Target, a CobQ/CobB/MinD/ParA nucleotide binding domain-containing protein from Bacteroidota (possibly a single domain of it): MNTIIAIWHSGGKGKSGTILALANLLLSQYPNPNVIHSSKDVNNLSVDFSLIIEINGKTIALESLGDPNTGLEKRIDEIVKKHNPNLIFCTCRTRGETVHAVEKNTKKHNYDIIWTSTYQVNQNHIRANQIKAEHLLDLSVQLGLI

Starting design, a 75-residue minibinder: SEYDDVMRAVRVLRALGEGAPSDDEDLLAIIANLLDQAADTMEEAERDPEDAENLKRNARARLSDALWVVRRANQ

In silico complex, binder last:
């Protein structure tokens, strides 16, 4: 079953750092993926990136920009229509337009949805983001999504 | 109630985190923060019926994350 994993939190709480850590973890664990699309150099990713890769026959999309008024609903819709990913990681806020954008796409395209958050910590945010990325990879592998 | 269930889970996971054999201070700090956030979010849900379902969803996600990190700290 195709799945969206939405990293869901208020602004400035590690969503972009988490999905970036996850992209880098995927590229390090699977060093020769088929890169279908990348908005930035895959060797130098930064926040607000878009990445679509194929690993072991699974198409995985990572859409870092999940803020209001950035067209998230249409961007997810186009990713599904063009690439039909097995797995989409995205970010969104806790309520409003971006949550609805994710919900509308899950219903429209018959995707399963997993809502998750960040490891919001007072210190060592980089390490916390890396640990969350490891959690997300472990979950995705255990569910057969990667 | 969901409040009672969540608060019970918080207490159990705190005990498991505090008793974990890991000396990785970052893992232990993450566990404590996630559990504090889950408890605080559930109490906020009690006070905000308009947003309660979103707040409960957030609290459940915090518990799920905390469980995963507790498991890692006990490896």
């Amino acid at each position: 079953m195709n799945t969206i994993i939405a990293i869901w939190h208020s602004g400035g709480k590690g969503k972009s750092g988490t999905i970036l850590a996850l992209a880098n973890l995927l590229l390090s664990q699977y060093p020769n993926p088929n890169v279908i699309h990348s908005s930035k150099d895959v060797n130098n990713l930064s926040v607000d990136f878009s990445l679509i890769i194929e690993i072991n026959g699974k198409t995985i999309a990572l859409e870092s920009l999940g803020d209001p008024n950035t067209g998230l609903e249409k961007r997810i819709d186009e990713i599904v229509k063009k690439h039909n990913p097995n797995l989409i990681f995205c970010t969104c806020r806790t309520r409003g337009e971006t949550v609805h954008a994710v919900e509308k796409n899950t219903k429209k395209h018959n995707y399963d949805i997993i809502w998750t958050s960040t490891y919001q910590v007072n210190q060592n945010h980089i390490r916390a983001n890396q640990i969350k990325a490891e959690h997300l990879l472990d979950l995705s592998v255990q569910l057969g999504l990667i | 109630s969901e409040y009672d269930d969540v608060m019970r889970a918080v207490r159990v996971l705190r005990a498991l985190g505090e008793g974990a054999p890991s000396d990785d201070e970052d893992l232990l700090a993450i566990i404590a923060n996630l559990l504090d956030q889950a408890a605080d979010t559930m109490e906020e849900a009690e006070r905000d019926p308009e947003d309660a379902e979103n707040l409960k969803r957030n609290a459940r996600a915090r518990l799920s994350d905390a469980l995963w990190v507790v498991r890692r700290a006990n490896q």

The site spans the target's strand residues W8 and W115, a loop containing Y119 and Q120, and a helix bearing R127, I131, K132 and H135. The binder meets it mainly with its second and third helices, setting I30, L34 and V69 against target Y119 and pairing D65 with target K132. All structures and binding outcomes here are predicted by computation, and none is measured. Each trial makes one or more replacements in the incumbent, the best binder so far.

Trial 1. What is the expected binding outcome of R62T with R72N?

Result: Probably much weaker binding. In helix 3, binder R62 hydrogen-bonds to target H9 and the T118 backbone, while binder R72 forms a salt bridge with target E134. The shorter threonine only grazes target S117, and asparagine finds no lasting partner. Either loss could account for the drop.

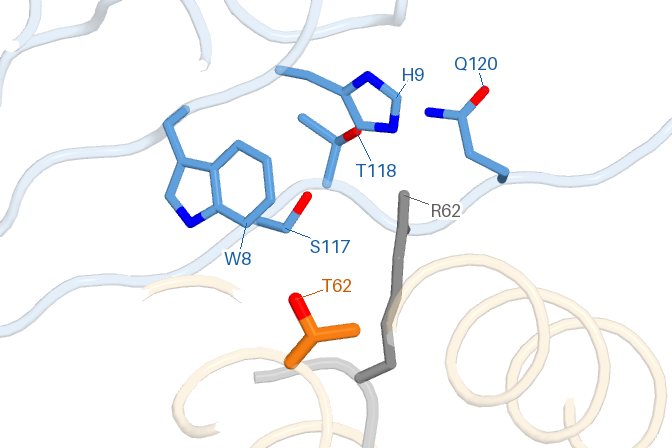
R62T near target H9, S117 and T118, with the old side chain gray, the new one orange and target residues blue. These views use one predicted model apiece and draw its polar contacts as dashes; only those that persist from model to model count as bonds in the text.

Trial 2. Would swapping the incumbent for the I30M variant improve predicted binding?

Result: No, a setback. Binder I30, in helix 2, rests against target Y119 and A128. Methionine keeps these and also reaches target R127 and I131, while binder D26 stops packing against R127. Wider reach does not pay here, perhaps because branched isoleucine fits with less flexibility to lose.

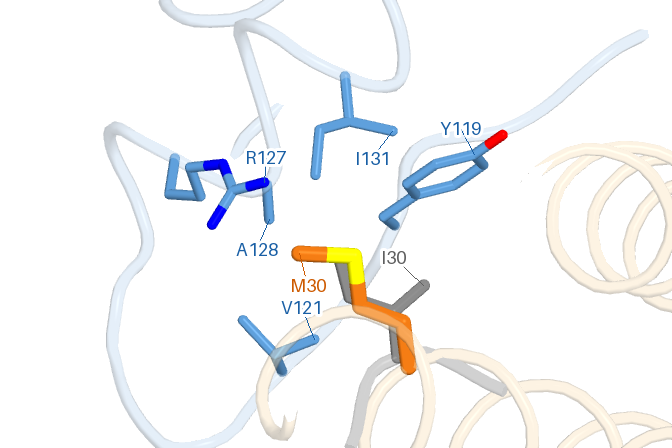
I30M among target Y119, R127, A128 and I131.

Trial 3. Is A29E predicted to help or hurt?

Result: It helps greatly, and the variant becomes the incumbent. Alanine at this helix 2 position has no stable contact. Glutamate lies against target V121 and hydrogen-bonds to both the backbone and side chain of N122. Its length and carboxylate probably give the binder a new hold on this loop, outweighing small losses such as the bond from binder Q37 to the target Q120 backbone.

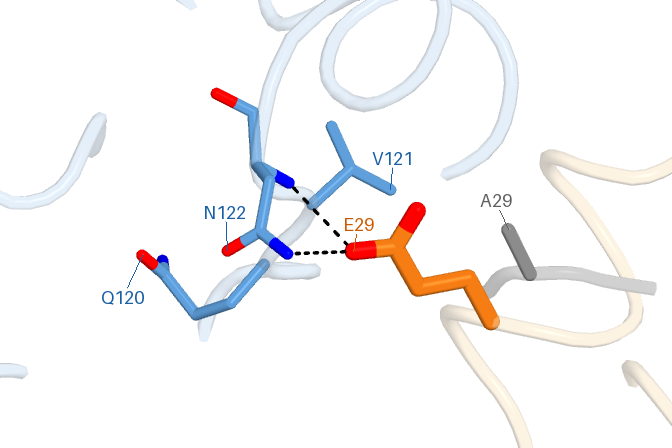
A29E beside target Q120, V121 and N122.

Trial 4. What binding outcome is expected from D24A with N33F?

Result: Probably greatly diminished binding. Binder loop residue D24 loses its salt bridge to target R127. In helix 2, N33 gives up a hydrogen bond to the target Q120 backbone, and phenylalanine instead lies along Q120, V121 and N122. The added packing apparently cannot make up for the lost polar interactions.

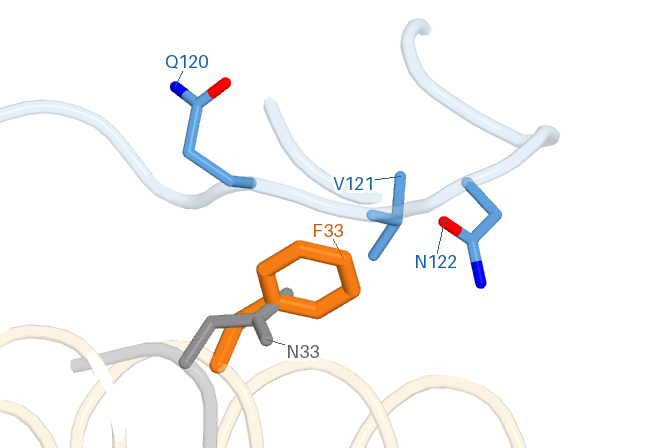
N33F beside target Q120, V121 and N122.

Trial 5. Would adopting E44F with V69I improve modelled binding?

Result: No, a step back. Binder E44, in helix 2, forms a salt bridge with target R95, whereas phenylalanine makes no sustained contact. Binder position 69, in helix 3, touches target Y119 with either side chain. The missing charge pair is the likelier cause, though the replacements are not tested separately.

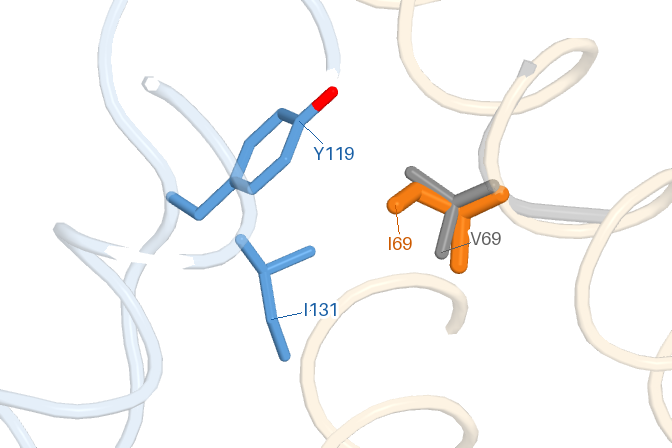
V69I near target Y119 and I131.

Trial 6. Is N33D with R62L expected to help or hurt?

Result: It hurts badly. Binder D33 loses the hydrogen bond to the target Q120 backbone, possibly because aspartate lacks asparagine's donor group. Binder R62 leans on target W8 in the incumbent, but leucine only brushes S117. The salt bridge between binder R57 and target E103 also disappears.

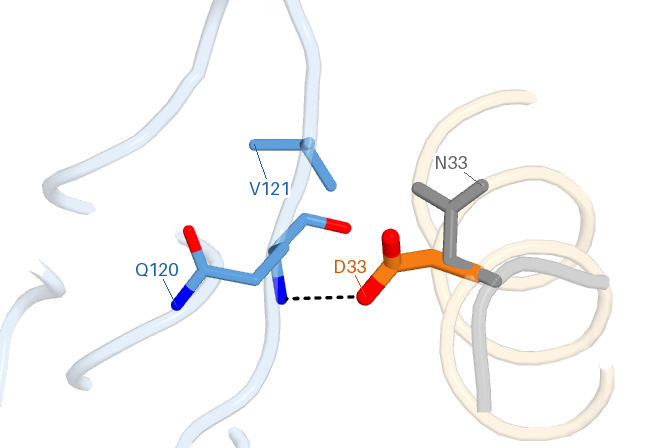
N33D beside target Q120 and V121.

Trial 7. What is the expected binding outcome of L34Y with D65N?

Result: Probably far weaker binding. In the incumbent, binder L34 (helix 2) and D65 (helix 3) both touch target Y119, and D65 also bonds to target T116 and pairs with K132. The variant cannot be placed reliably on the target, so its contacts are unknown. Crowding by tyrosine and loss of the aspartate's charge are both plausible causes.

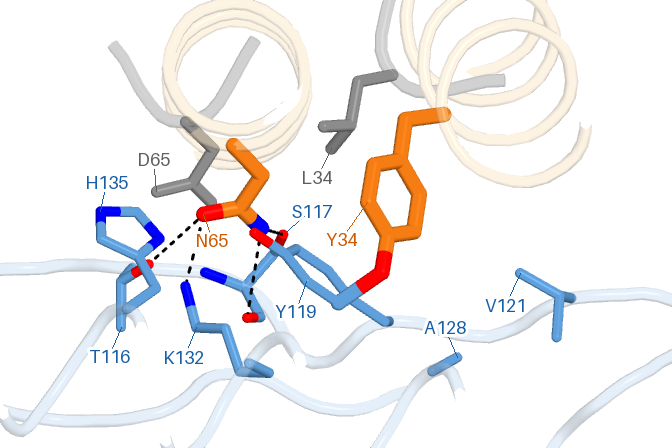
D65N and L34Y with target T116, Y119, K132 and H135.

Trial 8. Would swapping the incumbent for the variant with Q37E and R62K improve predicted binding?

Result: Yes, an improvement, and both replacements carry forward. Binder Q37, in helix 2, only skims target Q120, whereas glutamate hydrogen-bonds to target H9. Binder position 62 trades packing against target W8 for hydrogen bonds to H9 and S117. The pair seems to suit these polar loop residues, although neither replacement can be credited alone.

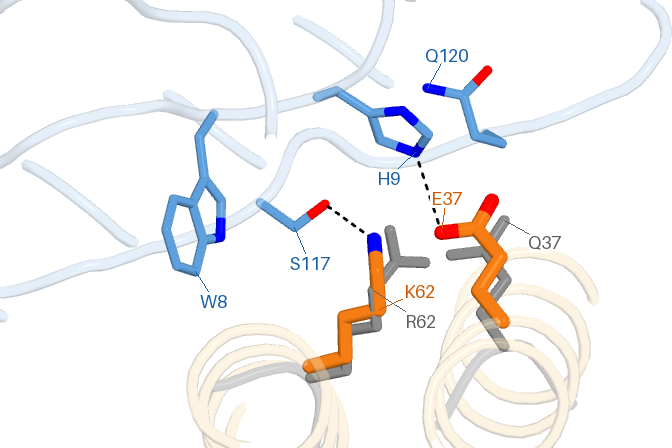
R62K and Q37E with target W8, H9, S117 and Q120.

Trial 9. Does E29D with D65E help or hurt predicted binding?

Result: It hurts severely, although both charges are preserved. Binder D29 retains target V121 and N122. Binder E65 still pairs with target K132 and adds hydrogen bonds to Y119 and H135, but both it and binder K62 lose their bonds to target S117. The contacts only partly explain so large a drop, which suggests that exact side-chain length matters at one or both positions.

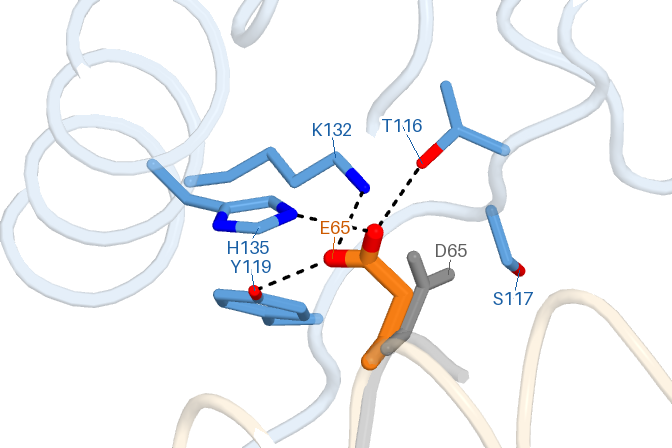
D65E among target T116, S117, Y119, K132 and H135.

Trial 10. What binding outcome is expected from V12I with K62R?

Result: Probably diminished binding. Binder position 12, in helix 1, does not engage the target in either form. Returning to arginine at 62 leaves packing against target S117 in place of hydrogen bonds to H9 and S117. This points to a preference for lysine, though V12I could act within the binder's fold.

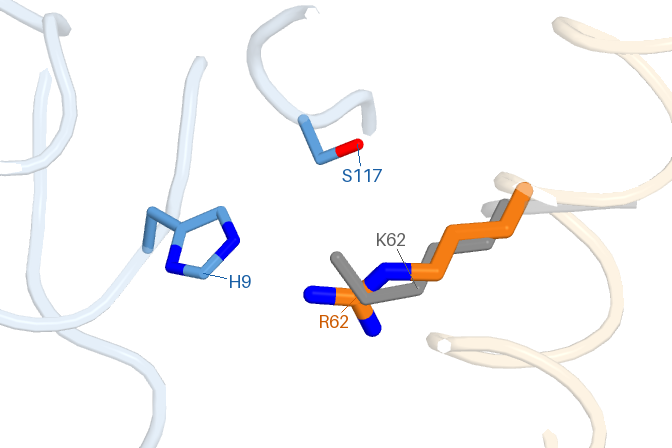
K62R beside target H9 and S117.

Trial 11. Would adopting D26T with E29N improve computed binding?

Result: No, a major setback. In helix 2, threonine at 26 keeps the hydrogen bond to target N124 but cannot form aspartate's salt bridge with R127. Binder N29 lets go of target V121 and N122 and scarcely reaches Q120. Binder D23 takes over from D24 in pairing with target R127, apparently without compensating for the removed acids.

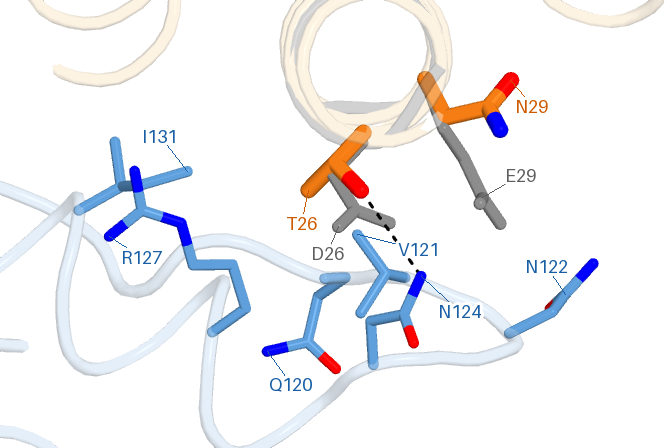
D26T and E29N with target V121, N122, N124 and R127.

Trial 12. Is D65H with R72H predicted to help or hurt?

Result: It hurts greatly. Binder D65 and R72 form salt bridges with target K132 and E134, respectively, and a mostly neutral histidine ring is a poor substitute for either. No dependable bound arrangement emerges for the variant, so this explanation rests on the incumbent's contacts.

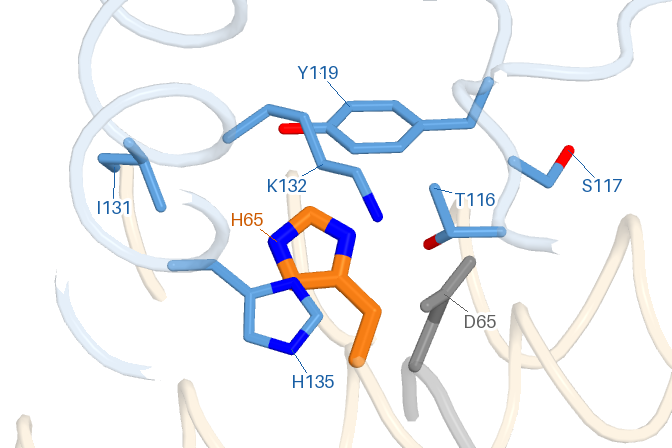
D65H with target T116, S117, Y119, K132 and H135.

Trial 13. What is the expected binding outcome of A9G, A32S and E53R together?

Result: Probably improved binding, and all three enter the incumbent. They sit in binder helices 1, 2 and 3, respectively, and none contacts the target consistently before or after. Binder N58 gains packing against target W115, but the contacts do not show how the replacements help.

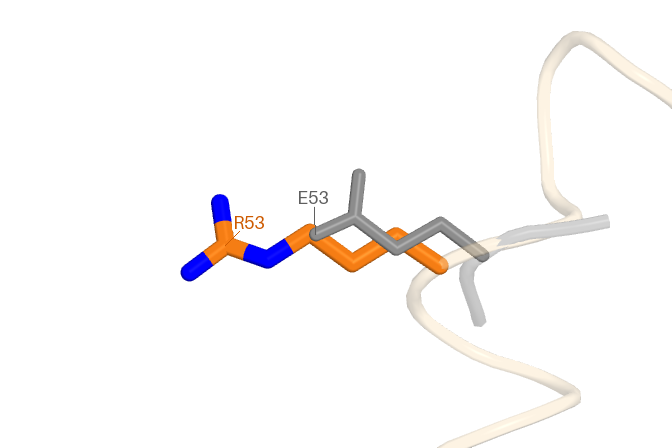
E53R, with no target residue near enough to be drawn.

Trial 14. Would swapping the incumbent for the variant with N54D, R57A and K62L improve predicted binding?

Result: No, a large setback. In helix 3, binder N54 hydrogen-bonds to target W8 and the T94 backbone, whereas aspartate puts a negative charge near target E103. R57A removes a salt bridge to that same glutamate, along with packing against target W115. Binder L62 still touches target W8 but cannot bond to S117 as lysine does. Any of these changes could contribute.

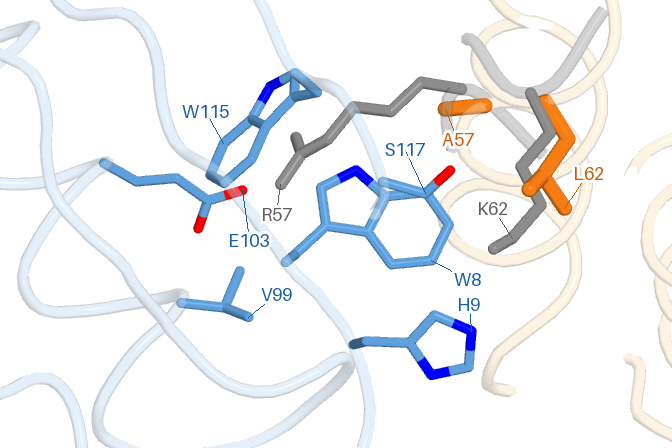
K62L and R57A with target W8, E103, W115 and S117.

Trial 15. Does E29F with E37T help or hurt modelled binding?

Result: It hurts sharply. Binder F29 lies against target V121 and Q123, but its ring cannot replace glutamate's hydrogen bonds to N122. Binder T37 loses the bond to target H9 and only grazes Q120. Both losses fit the idea that these loops favor polar partners with enough reach.

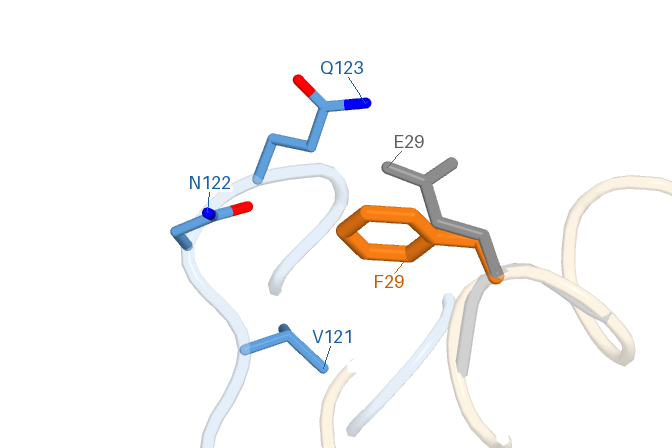
E29F near target V121, N122 and Q123, with the old binder overlaid on the new pose.

Trial 16. What binding outcome is expected from E29D with E44Q?

Result: Probably diminished binding. Binder D29 again keeps target V121 and N122, although nearby binder D26 loses its hold on target N124. Neutral Q44 on the binder gives up both packing and the salt bridge with target R95. This echoes E44F and suggests that the charge matters, though neither trial isolates it.

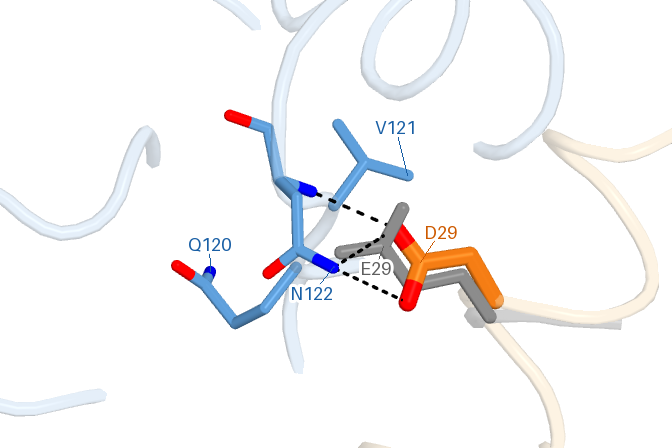
E29D beside target Q120, V121 and N122.

The best design overall carries A9G, A29E, A32S, Q37E, E53R and R62K, and is predicted to bind far better than the start: SEYDDVMRGVRVLRALGEGAPSDDEDLLEIISNLLDEAADTMEEAERDPEDARNLKRNARAKLSDALWVVRRANQ

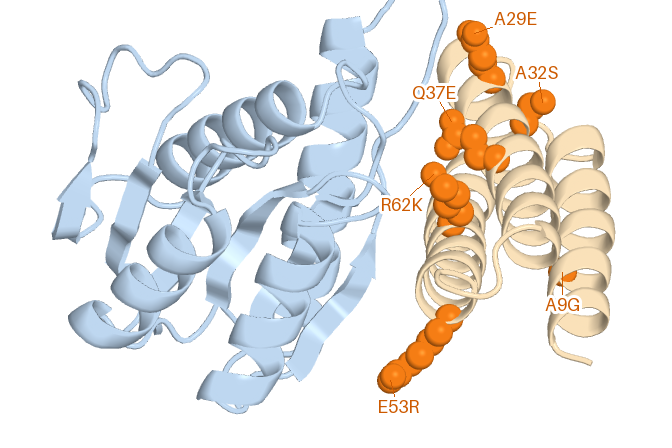
The whole final complex, with the target pale blue, the binder pale orange and side chains that differ from the start as orange spheres.

The predictions favor a binder that surrounds a compact hydrophobic patch with well-matched polar groups. Binder L27, I30, L34 and V69 cover target Y119 and I131, with isoleucine preferred over methionine at 30. The clearest single gain is glutamate at binder 29, facing target V121 and N122. Evidence from combined replacements supports binder D65 for target S117 and K132, binder E37 and K62 for target H9 and S117, and asparagines at binder 33 and 54 for the target backbone.

Around that patch, the predictions favor complementary charges: acids at binder 24 and 26 for target R127, an acid at 44 for target R95, and arginines at 57 and 72 for target E103 and E134. They disfavor trading these polar contacts for hydrophobic bulk, placing an acid near target E103, and altering binder D65, since every variant that changes it fares far worse, even with the charge preserved.